# Mutating a nanobody against a glucan branching enzyme

Target, 1,4-alpha-glucan branching enzyme from Acidobacteriota (possibly one domain): MAQSEGLTHTTTDHDEIRHWAEQRGARPARVKSASHRQGHAGMIGLQFPGFPVDELLQPISWDEFFAEFEKNKLALTYQETTVGGLKSNFNKLVTRKGM

Starting nanobody: QVQLQQSGGGLVQAGGSLRLSCAASGRTSSIFIMGWFRQAPGKEREFVGGIVWINGLTTYADSVRGRFTISRDDAKATVYLQMNSLKPEDTAVYYCATSDSFTGGLNEEQFDIWGQGTQVTVSS

A model of the two together, with the target as the first chain:
């Protein structure tokens, strides 16, 4: 699969992020923890269909996702479409560097 | 920055076993997940399996589940791919790769740093 330079966007808007993710069937999730530490169980992410990620991820609510997103001052960088015109699942959580 | 050095591989009869290694060096504290991918001639690169660095949880593609096992040597910042019950269709170049984040589907686009690749050939 060839990745091309598609237009990327960076946002902190919760509705924009939720809309983008849900258009792709993605659900909010956190990485499962092997430790018993509360409140610091792992990083959050988006769980897309079609990969064997259930062993690594725990589904969470959008409320939980965005609580952690704001706590860690994150933004989402994402791509709408690949150069082939298909919906892109590319995304990366980044910190807010003077946004 | 992280560097990845692969070793292992080679020619093996069907039904045999091989172990691949992927040693990480540099800023290994930035590694969040390490994955194994493979690419057979004329095919797209595909995910084989992965391990989350901090907690050791693993996952595998269905085509290798039960035959391949990923492990980590905590002291050496090295992951291994143990490949058992090998089949001719496992013939491919195998790559390890790392990412400093975990944001979805474990496709190759999520991985930033790649090893050089190791040929595995399984004869019938």
């Amino acid at each position: 699969m060839a990745q091309s330079e598609g237009l990327t966007h960076t946002t902190t808007d919760h509705d924009e992020i939720r809309h983008w993710a849900e258009q792709r069937g993605a659900r909010p999730a956190r990485v499962k923890s092997a430790s018993h530490r509360q409140g610091h169980a792992g990083m959050i992410g988006l769980q897309f269909p079609g990969f064997p990620v259930d062993e690594l991820l725990q589904p969470i609510s959008w409320d939980e996702f965005f609580a952690e997103f704001e706590k860690n001052k994150l933004a989402l960088t994402y791509q709408e479409t690949t150069v082939g015109g298909l919906k892109s699942n590319f995304n990366k959580l980044v910190t807010r560097k003077g946004m | 920055q992280v560097q990845l050095q692969q070793s292992g591989g080679g020619l093996v009869q069907a039904g045999g076993s091989l172990r691949l290694s992927c040693a990480a060096s540099g800023r290994t504290s930035s590694i969040f997940i390490m994955g194994w991918f493979r690419q057979a001639p004329g095919k797209e690169r595909e995910f084989v399996g992965g391990i989350v660095w901090i907690n050791g949880l693993t996952t595998y593609a269905d085509s290798v589940r039960g035959r391949f096992t990923i492990s980590r040597d905590d002291a050496k910042a090295t992951v291994y791919l143990q490949m058992n019950s090998l089949k001719p269709e496992d013939t491919a170049v195998y790559y390890c790769a790392t990412s400093d984040s975990f944001t979805g589907g474990l496709n190759e686009e999520q991985f930033d740093i790649w090893g050089q690749g190791t040929q595995v050939t399984v004869s019938s």

The site combines hydrophobic target residues, including Val31, Phe51, Val53 and Leu56, with exposed backbone and charged groups. The nanobody engages it mainly through its CDR2 and CDR3 loops, and its Arg65 and Asp112 form salt bridges with target Glu55 and Lys92, respectively.

All structures and outcomes here are computed, and none of these binders has been made or assayed. Mutations are always in the nanobody, and numbering is sequential along each chain rather than by an antibody scheme.

## Trial 1: proline in place of Phe102, aspartate in place of Asn107

Q: How does CDR3 take a rigid residue and an added negative charge?

A: The variant is predicted to bind worse than the start. Phe102 originally rests against target Val31, Leu56 and Leu57, and Asn107 against target Phe51. No reliable structure emerges, so neither mutation can be singled out.

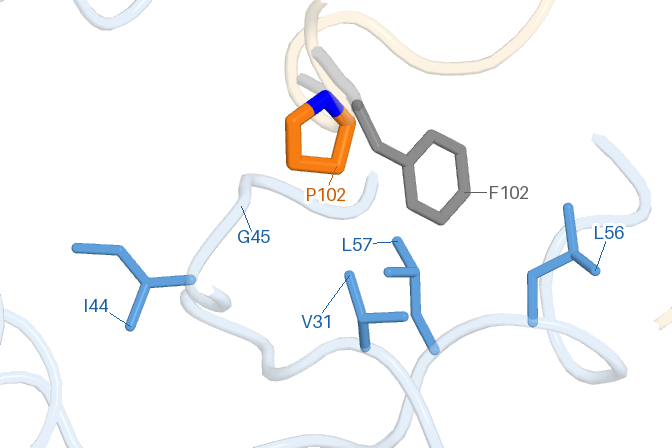
Proline (new, orange) in place of Phe102 (old, gray), with target Val31, Leu56 and Leu57 in blue. In every panel, a dashed line is a polar contact in that particular model; a bond that most other predictions lack is treated as absent in the text.

## Trial 2: tyrosine in place of Thr103, tryptophan in place of Leu106

Q: What do two more aromatic residues do in CDR3?

A: They are expected to hurt, leaving the start as the running best. Thr103 hydrogen-bonds to target Asn91, while Leu106 lies against target Phe51 and Val53. The rings may be too bulky, but their placement is uncertain.

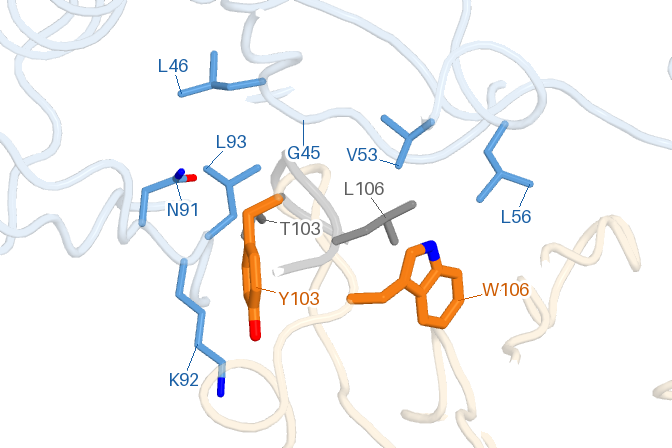
Tyrosine in place of Thr103 and tryptophan in place of Leu106, with target Val53 and Asn91.

## Trial 3: tryptophan in place of Gly105

Q: What if a CDR3 glycine becomes the largest residue?

A: The mutation is computed to be favorable and is carried forward. Glycine only grazes target Phe48, Phe51 and Val53, whereas tryptophan packs against both phenylalanines and Asn89, probably burying more aromatic surface. Binder Gln110 also gains a hydrogen bond to the backbone of target Asn91.

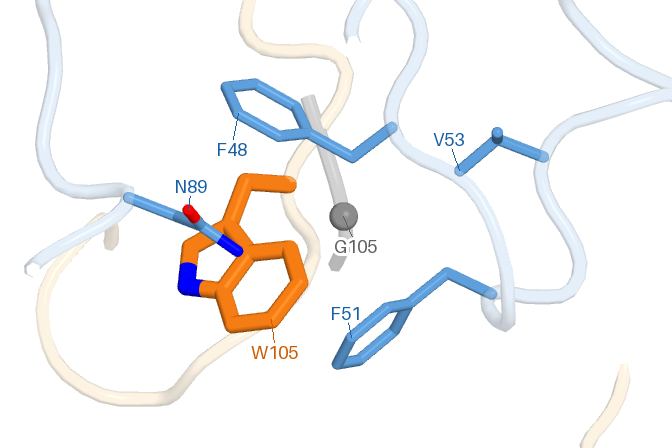
Tryptophan in place of Gly105, with target Phe48, Phe51 and Asn89.

## Trial 4: methionine in place of Thr59, tryptophan in place of Gly104, asparagine in place of Trp105

Q: What follows from moving the tryptophan one position while changing CDR2?

A: The modelled interaction gets much weaker, and the set is dropped. Methionine lacks the hydroxyl of Thr59, which hydrogen-bonds to target Pro52 and Glu55. Gly104 makes only light contact but may have little room. Without a dependable structure, these remain guesses.

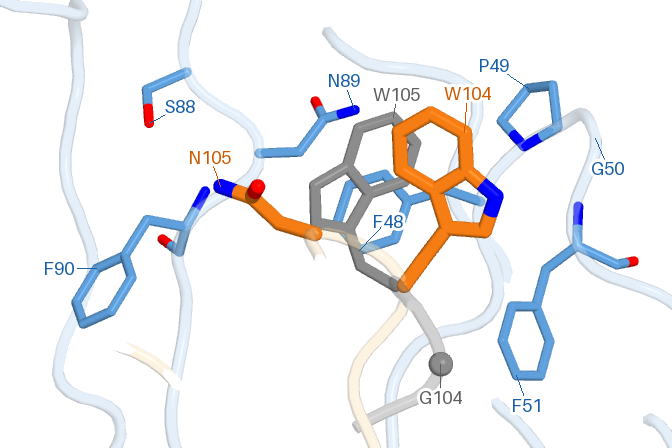
Tryptophan in place of Gly104 and asparagine in place of Trp105, with target Phe48, Phe51 and Asn89.

## Trial 5: tryptophan in place of Phe32, asparagine in place of Trp105

Q: How does a larger CDR1 ring combine with a small polar residue in CDR3?

A: This design is expected to be a stronger binder and becomes the running best. Trp32 keeps phenylalanine's contact with target Met43 and adds Val31. Asn105 gives up target Phe51, retains Phe48 and Asn89, and hydrogen-bonds to the latter's backbone. Either mutation, or both, could supply the gain.

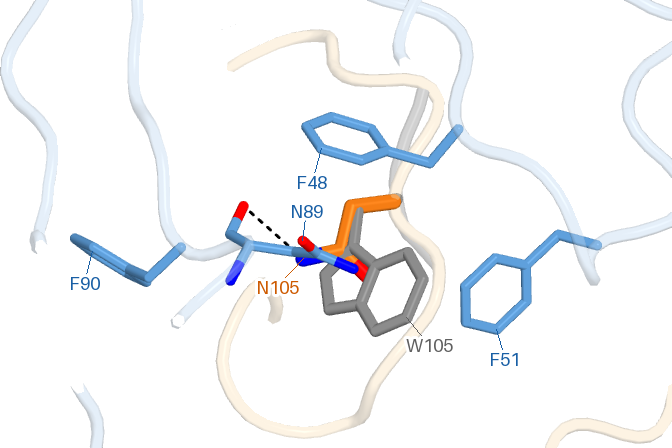
Asparagine in place of Trp105, with target Phe48, Phe51 and Asn89.

## Trial 6: asparagine in place of Thr58, isoleucine in place of Gly104, leucine in place of Asn105

Q: What comes of a greasier CDR3 and a polar swap in CDR2?

A: Predicted binding is far worse, so none is kept. The nanobody shifts, and Ile104 touches target Val31, Met43 and their neighbors but lacks glycine's backbone hydrogen bond with target Leu46. Leu105 loses the bond to target Asn89, while position 58 stays peripheral. The extra packing apparently cannot offset the losses.

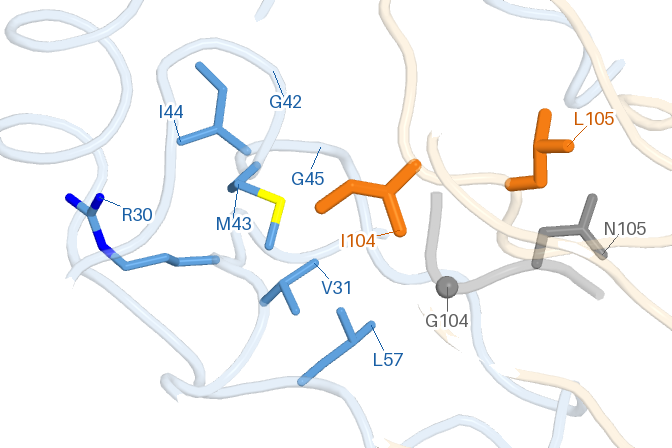
Isoleucine in place of Gly104 and leucine in place of Asn105, with target Val31, Met43 and Ile44 and the old binder overlaid on the new pose.

## Trial 7: glutamine in place of Asn55, phenylalanine in place of Thr103

Q: What happens when two hydrogen-bonding residues grow?

A: The pair is computed to be strongly unfavorable and is discarded. Asn55 bonds to the backbone of target Lys32, and Thr103 to target Asn91. A longer amide and a lost hydroxyl could disturb both links, though the new complex cannot be modelled reliably.

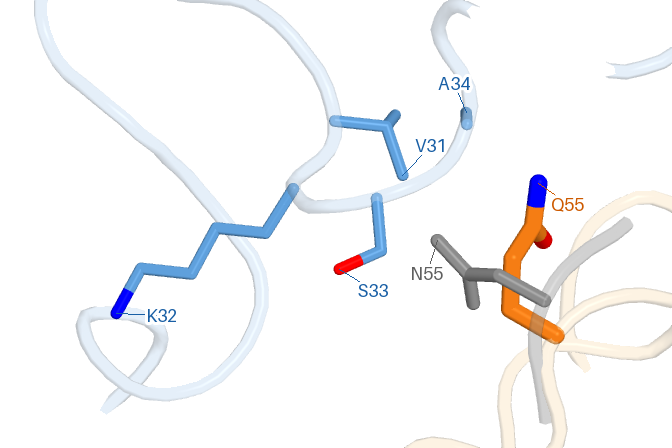
Glutamine in place of Asn55, with target Lys32 and Ala34.

## Trial 8: phenylalanine in place of Leu57, serine in place of Gly104

Q: How do a CDR2 ring and a CDR3 hydroxyl fare?

A: They are expected to hurt, and the running best stands. As the nanobody moves, position 57 trades target Lys32 and Leu56 for Pro52 and Glu55. Ser104 bonds to the target backbone at Phe48 instead of Leu46, so even a small side chain may reseat this loop.

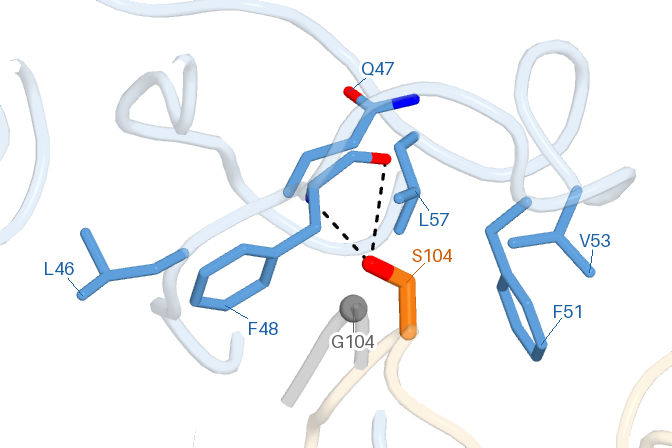
Serine in place of Gly104, with target Leu46, Phe48 and Phe51.

## Trial 9: isoleucine in place of Leu106

Q: Does moving a side chain's branch point matter?

A: The modelled interaction gets weaker, so leucine stays. Isoleucine keeps target Phe51 and Val53 and adds Pro52, but binder Thr103 loses its hydrogen bond to target Asn91. Branching nearer the backbone may strain the loop in this arrangement.

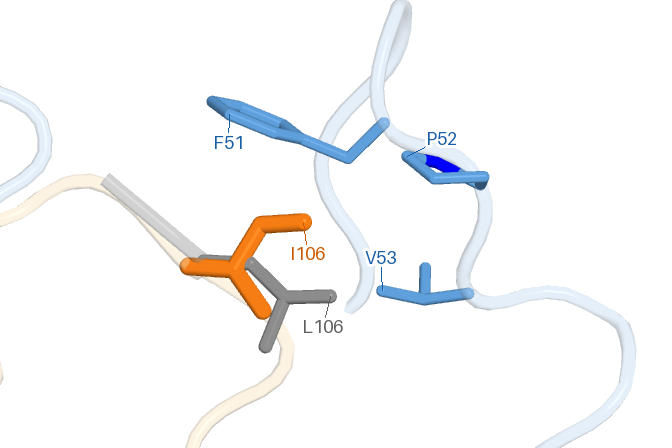
Isoleucine in place of Leu106, with target Phe51, Pro52 and Val53.

## Trial 10: tyrosine in place of Trp32, tyrosine in place of Glu109

Q: What do tyrosines bring to CDR1 and CDR3?

A: Predicted binding is about the same, and neither is adopted. Tyr32 keeps target Met43 but loses Val31, while Tyr109 keeps target Phe90 and adds Gln3. Some CDR3 packing disappears too, so gains and losses may cancel.

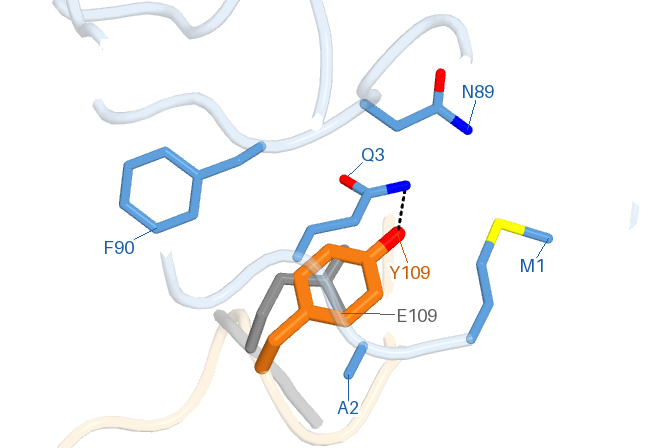
Tyrosine in place of Glu109, with target Gln3 and Phe90.

## Trial 11: tyrosine in place of Ile54

Q: What if a ring replaces this branched CDR2 residue?

A: The mutation is computed to be roughly neutral, leaving the running best unchanged. Both side chains lean on target His40, and the ring finds no new partner.

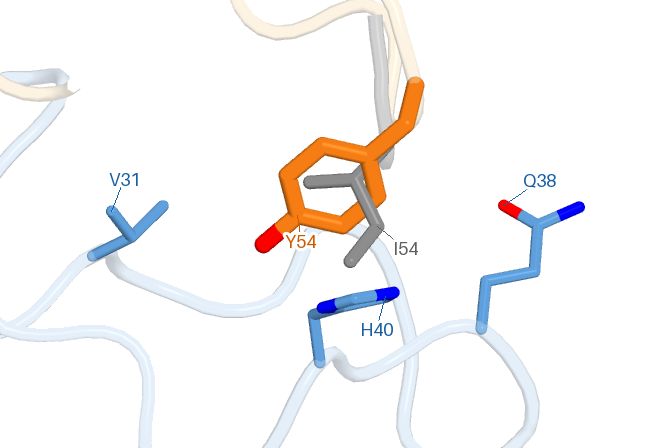
Tyrosine in place of Ile54, with target Val31, Gln38 and His40.

## Trial 12: tyrosine in place of Phe102, asparagine in place of Asp112

Q: How does CDR3 respond to gaining a hydroxyl and losing a charge?

A: The variant is expected to be a much weaker binder and is set aside. In a shifted complex, position 102 leaves target Val31, Ile44, Gly45 and Leu57 for Leu74. Neutral Asn112 loses the salt bridge with target Lys92. Both changes may contribute.

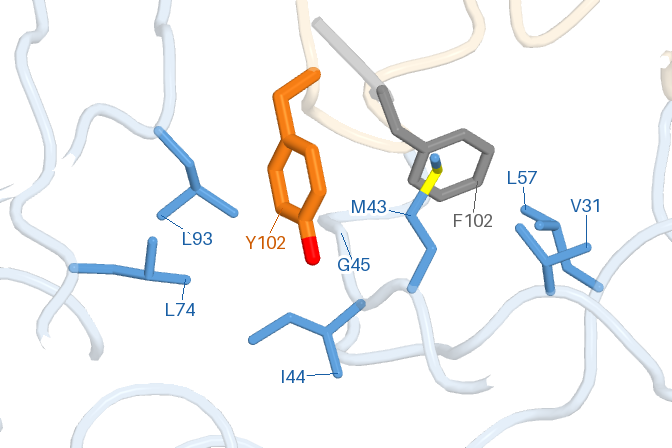
Tyrosine in place of Phe102, with target Val31, Leu57 and Leu74.

## Trial 13: tryptophan in place of Leu106

Q: What does this mutation from trial 2 do alone?

A: It is predicted to bind worse and is not kept. The ring retains target Phe51 and swaps Val53 for Leu56. Binder Phe47 and Thr59 both lose packing against target Pro52, suggesting that the bulk displaces neighbors.

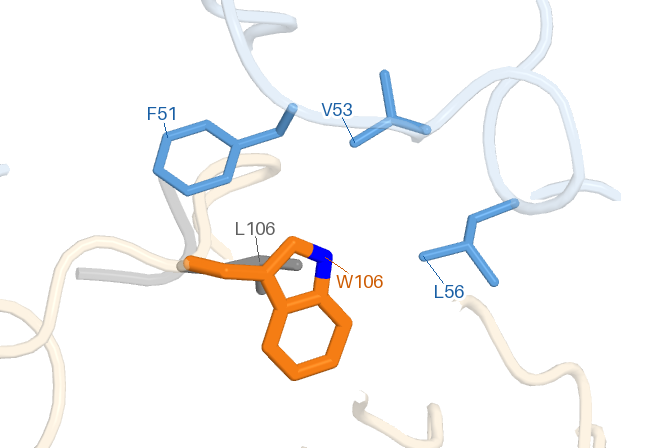
Tryptophan in place of Leu106, with target Phe51, Val53 and Leu56.

## Trial 14: isoleucine in place of Leu106, tryptophan in place of Glu109

Q: How does the isoleucine from trial 9 behave beside a new ring?

A: The modelled interaction gets much stronger, giving a new running best. The nanobody resettles, with Ile106 leaving target Phe51 to sit against Val53, Leu56 and Leu57. Trp109 covers target Asn89 as well as Phe90, glutamate's former partner. Since isoleucine alone is computed to be unfavorable, tryptophan appears to make the difference, though it may need the pairing.

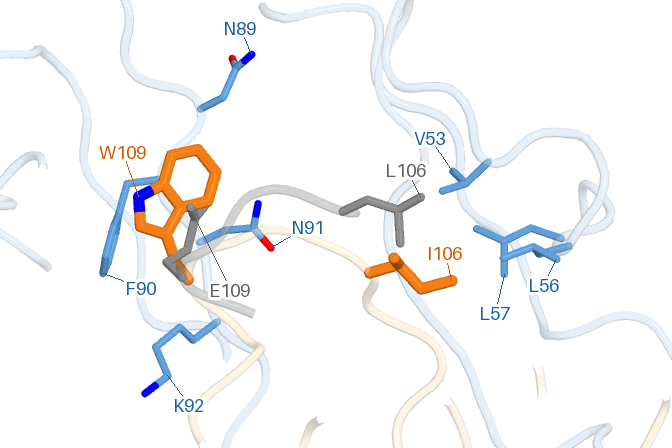
Isoleucine in place of Leu106 and tryptophan in place of Glu109, with target Val53, Leu56 and Phe90 and the old binder overlaid on the new pose.

## Trial 15: serine in place of Thr59, arginine in place of Gln110

Q: What comes of trimming a methyl group and adding a positive charge?

A: The pair is expected to hurt badly and is dropped. Thr59 hydrogen-bonds to target Pro52 and Glu55, while Gln110 lies against target Lys92 and bonds to the Leu93 backbone. Arginine might repel that lysine, but no trustworthy structure confirms this.

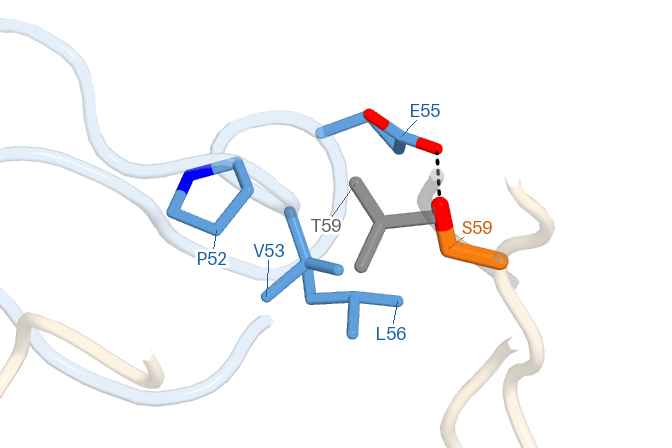
Serine in place of Thr59, with target Pro52 and Glu55.

## Trial 16: tyrosine in place of Ile54, serine in place of Thr59, histidine in place of Phe102

Q: How do two earlier CDR2 mutations fare with a more polar CDR3 ring?

A: The design is predicted to bind better, and all three are carried forward. Tyr54 keeps target His40 and now hydrogen-bonds to the backbone of target Lys32. Ser59 preserves threonine's contacts, and His102, like the phenylalanine it replaces, only brushes target Gly42 and Met43. The new bond may contribute, but no mutation is isolated.

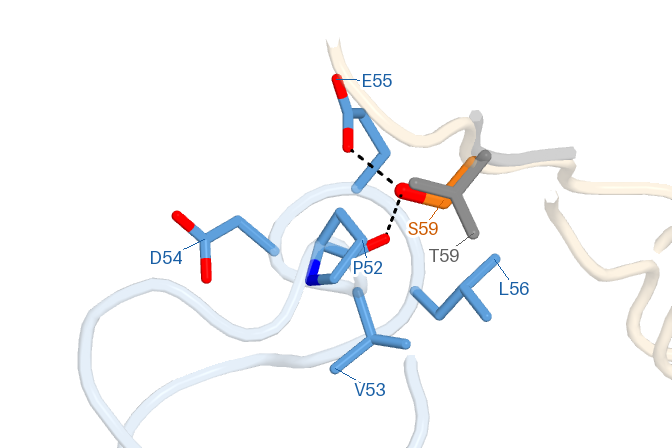
Serine in place of Thr59, with target Pro52, Val53, Glu55 and Leu56.

## Trial 17: phenylalanine in place of Leu57, proline in place of Asn105

Q: What do a bulkier CDR2 and a stiffer CDR3 do together?

A: They are computed to be highly unfavorable and are not kept. Position 57 still touches target Lys32. Asn105 by now hydrogen-bonds to target Ile44, Leu46 and Asn91, and proline, with neither a backbone NH nor a polar side chain, loses all those bonds. That is the likelier cause.

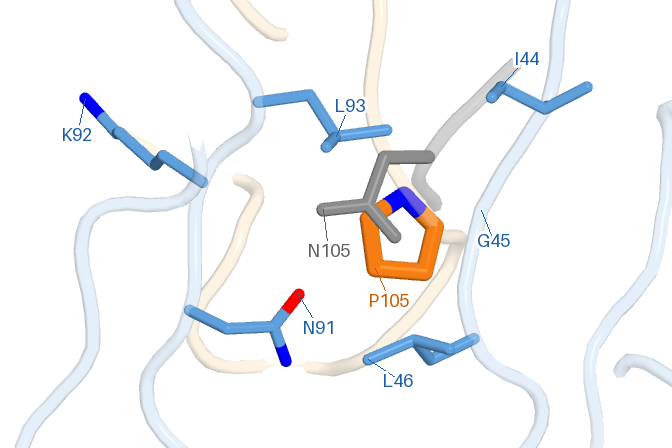
Proline in place of Asn105, with target Ile44, Leu46 and Asn91.

## The overall best and what this target wants

The overall best is the design from trial 16: QVQLQQSGGGLVQAGGSLRLSCAASGRTSSIWIMGWFRQAPGKEREFVGGIVWYNGLTSYADSVRGRFTISRDDAKATVYLQMNSLKPEDTAVYYCATSDSHTGNINEWQFDIWGQGTQVTVSS

It carries Trp32, Tyr54, Ser59, His102, Asn105, Ile106 and Trp109. It is predicted to bind far better than the start, with a confidently modelled interface.

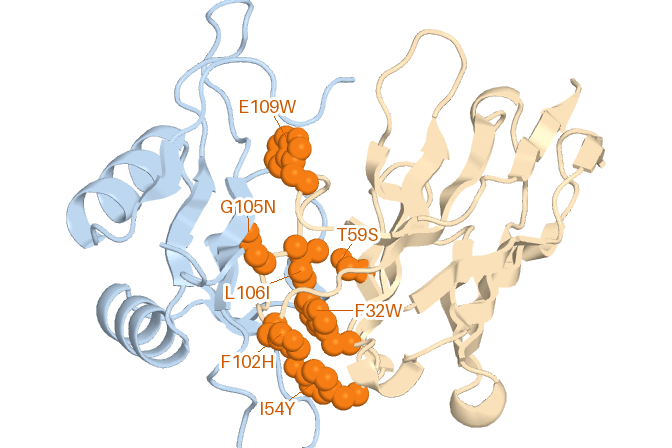
The final complex, with the target pale blue, the binder pale orange and side chains that differ from the start as orange spheres.

The predictions favor a CDR3 that hydrogen-bonds to the target's strands. Binder Gly104 and Asn105 pair with the backbone of target Ile44, while binder Asn107 and Gln110 bond to target Asn91 and Leu93, respectively. Around this polar core, they favor fitted hydrophobic packing: Trp32 on target Val31 and Met43, framework Phe47 on target Phe51, and the combination of Ile106 on target Val53 and Leu56 with Trp109 on target Asn89 and Phe90.

In CDR2, the favored designs keep Asn55 against the backbone of target Lys32, joined in the best by Tyr54. They also keep a small hydroxyl residue at 59 beside target Glu55, the salt-bridge partner of binder Arg65.

The predictions disfavor tryptophan at binder position 106. They also disfavor designs with a side chain at 104, an aromatic at 103, proline or tyrosine at 102, proline or leucine at 105, phenylalanine at 57 or arginine at 110, though each was tried only alongside other mutations. Context matters, as isoleucine at 106 is expected to hurt alone yet belongs to a strongly favored pair.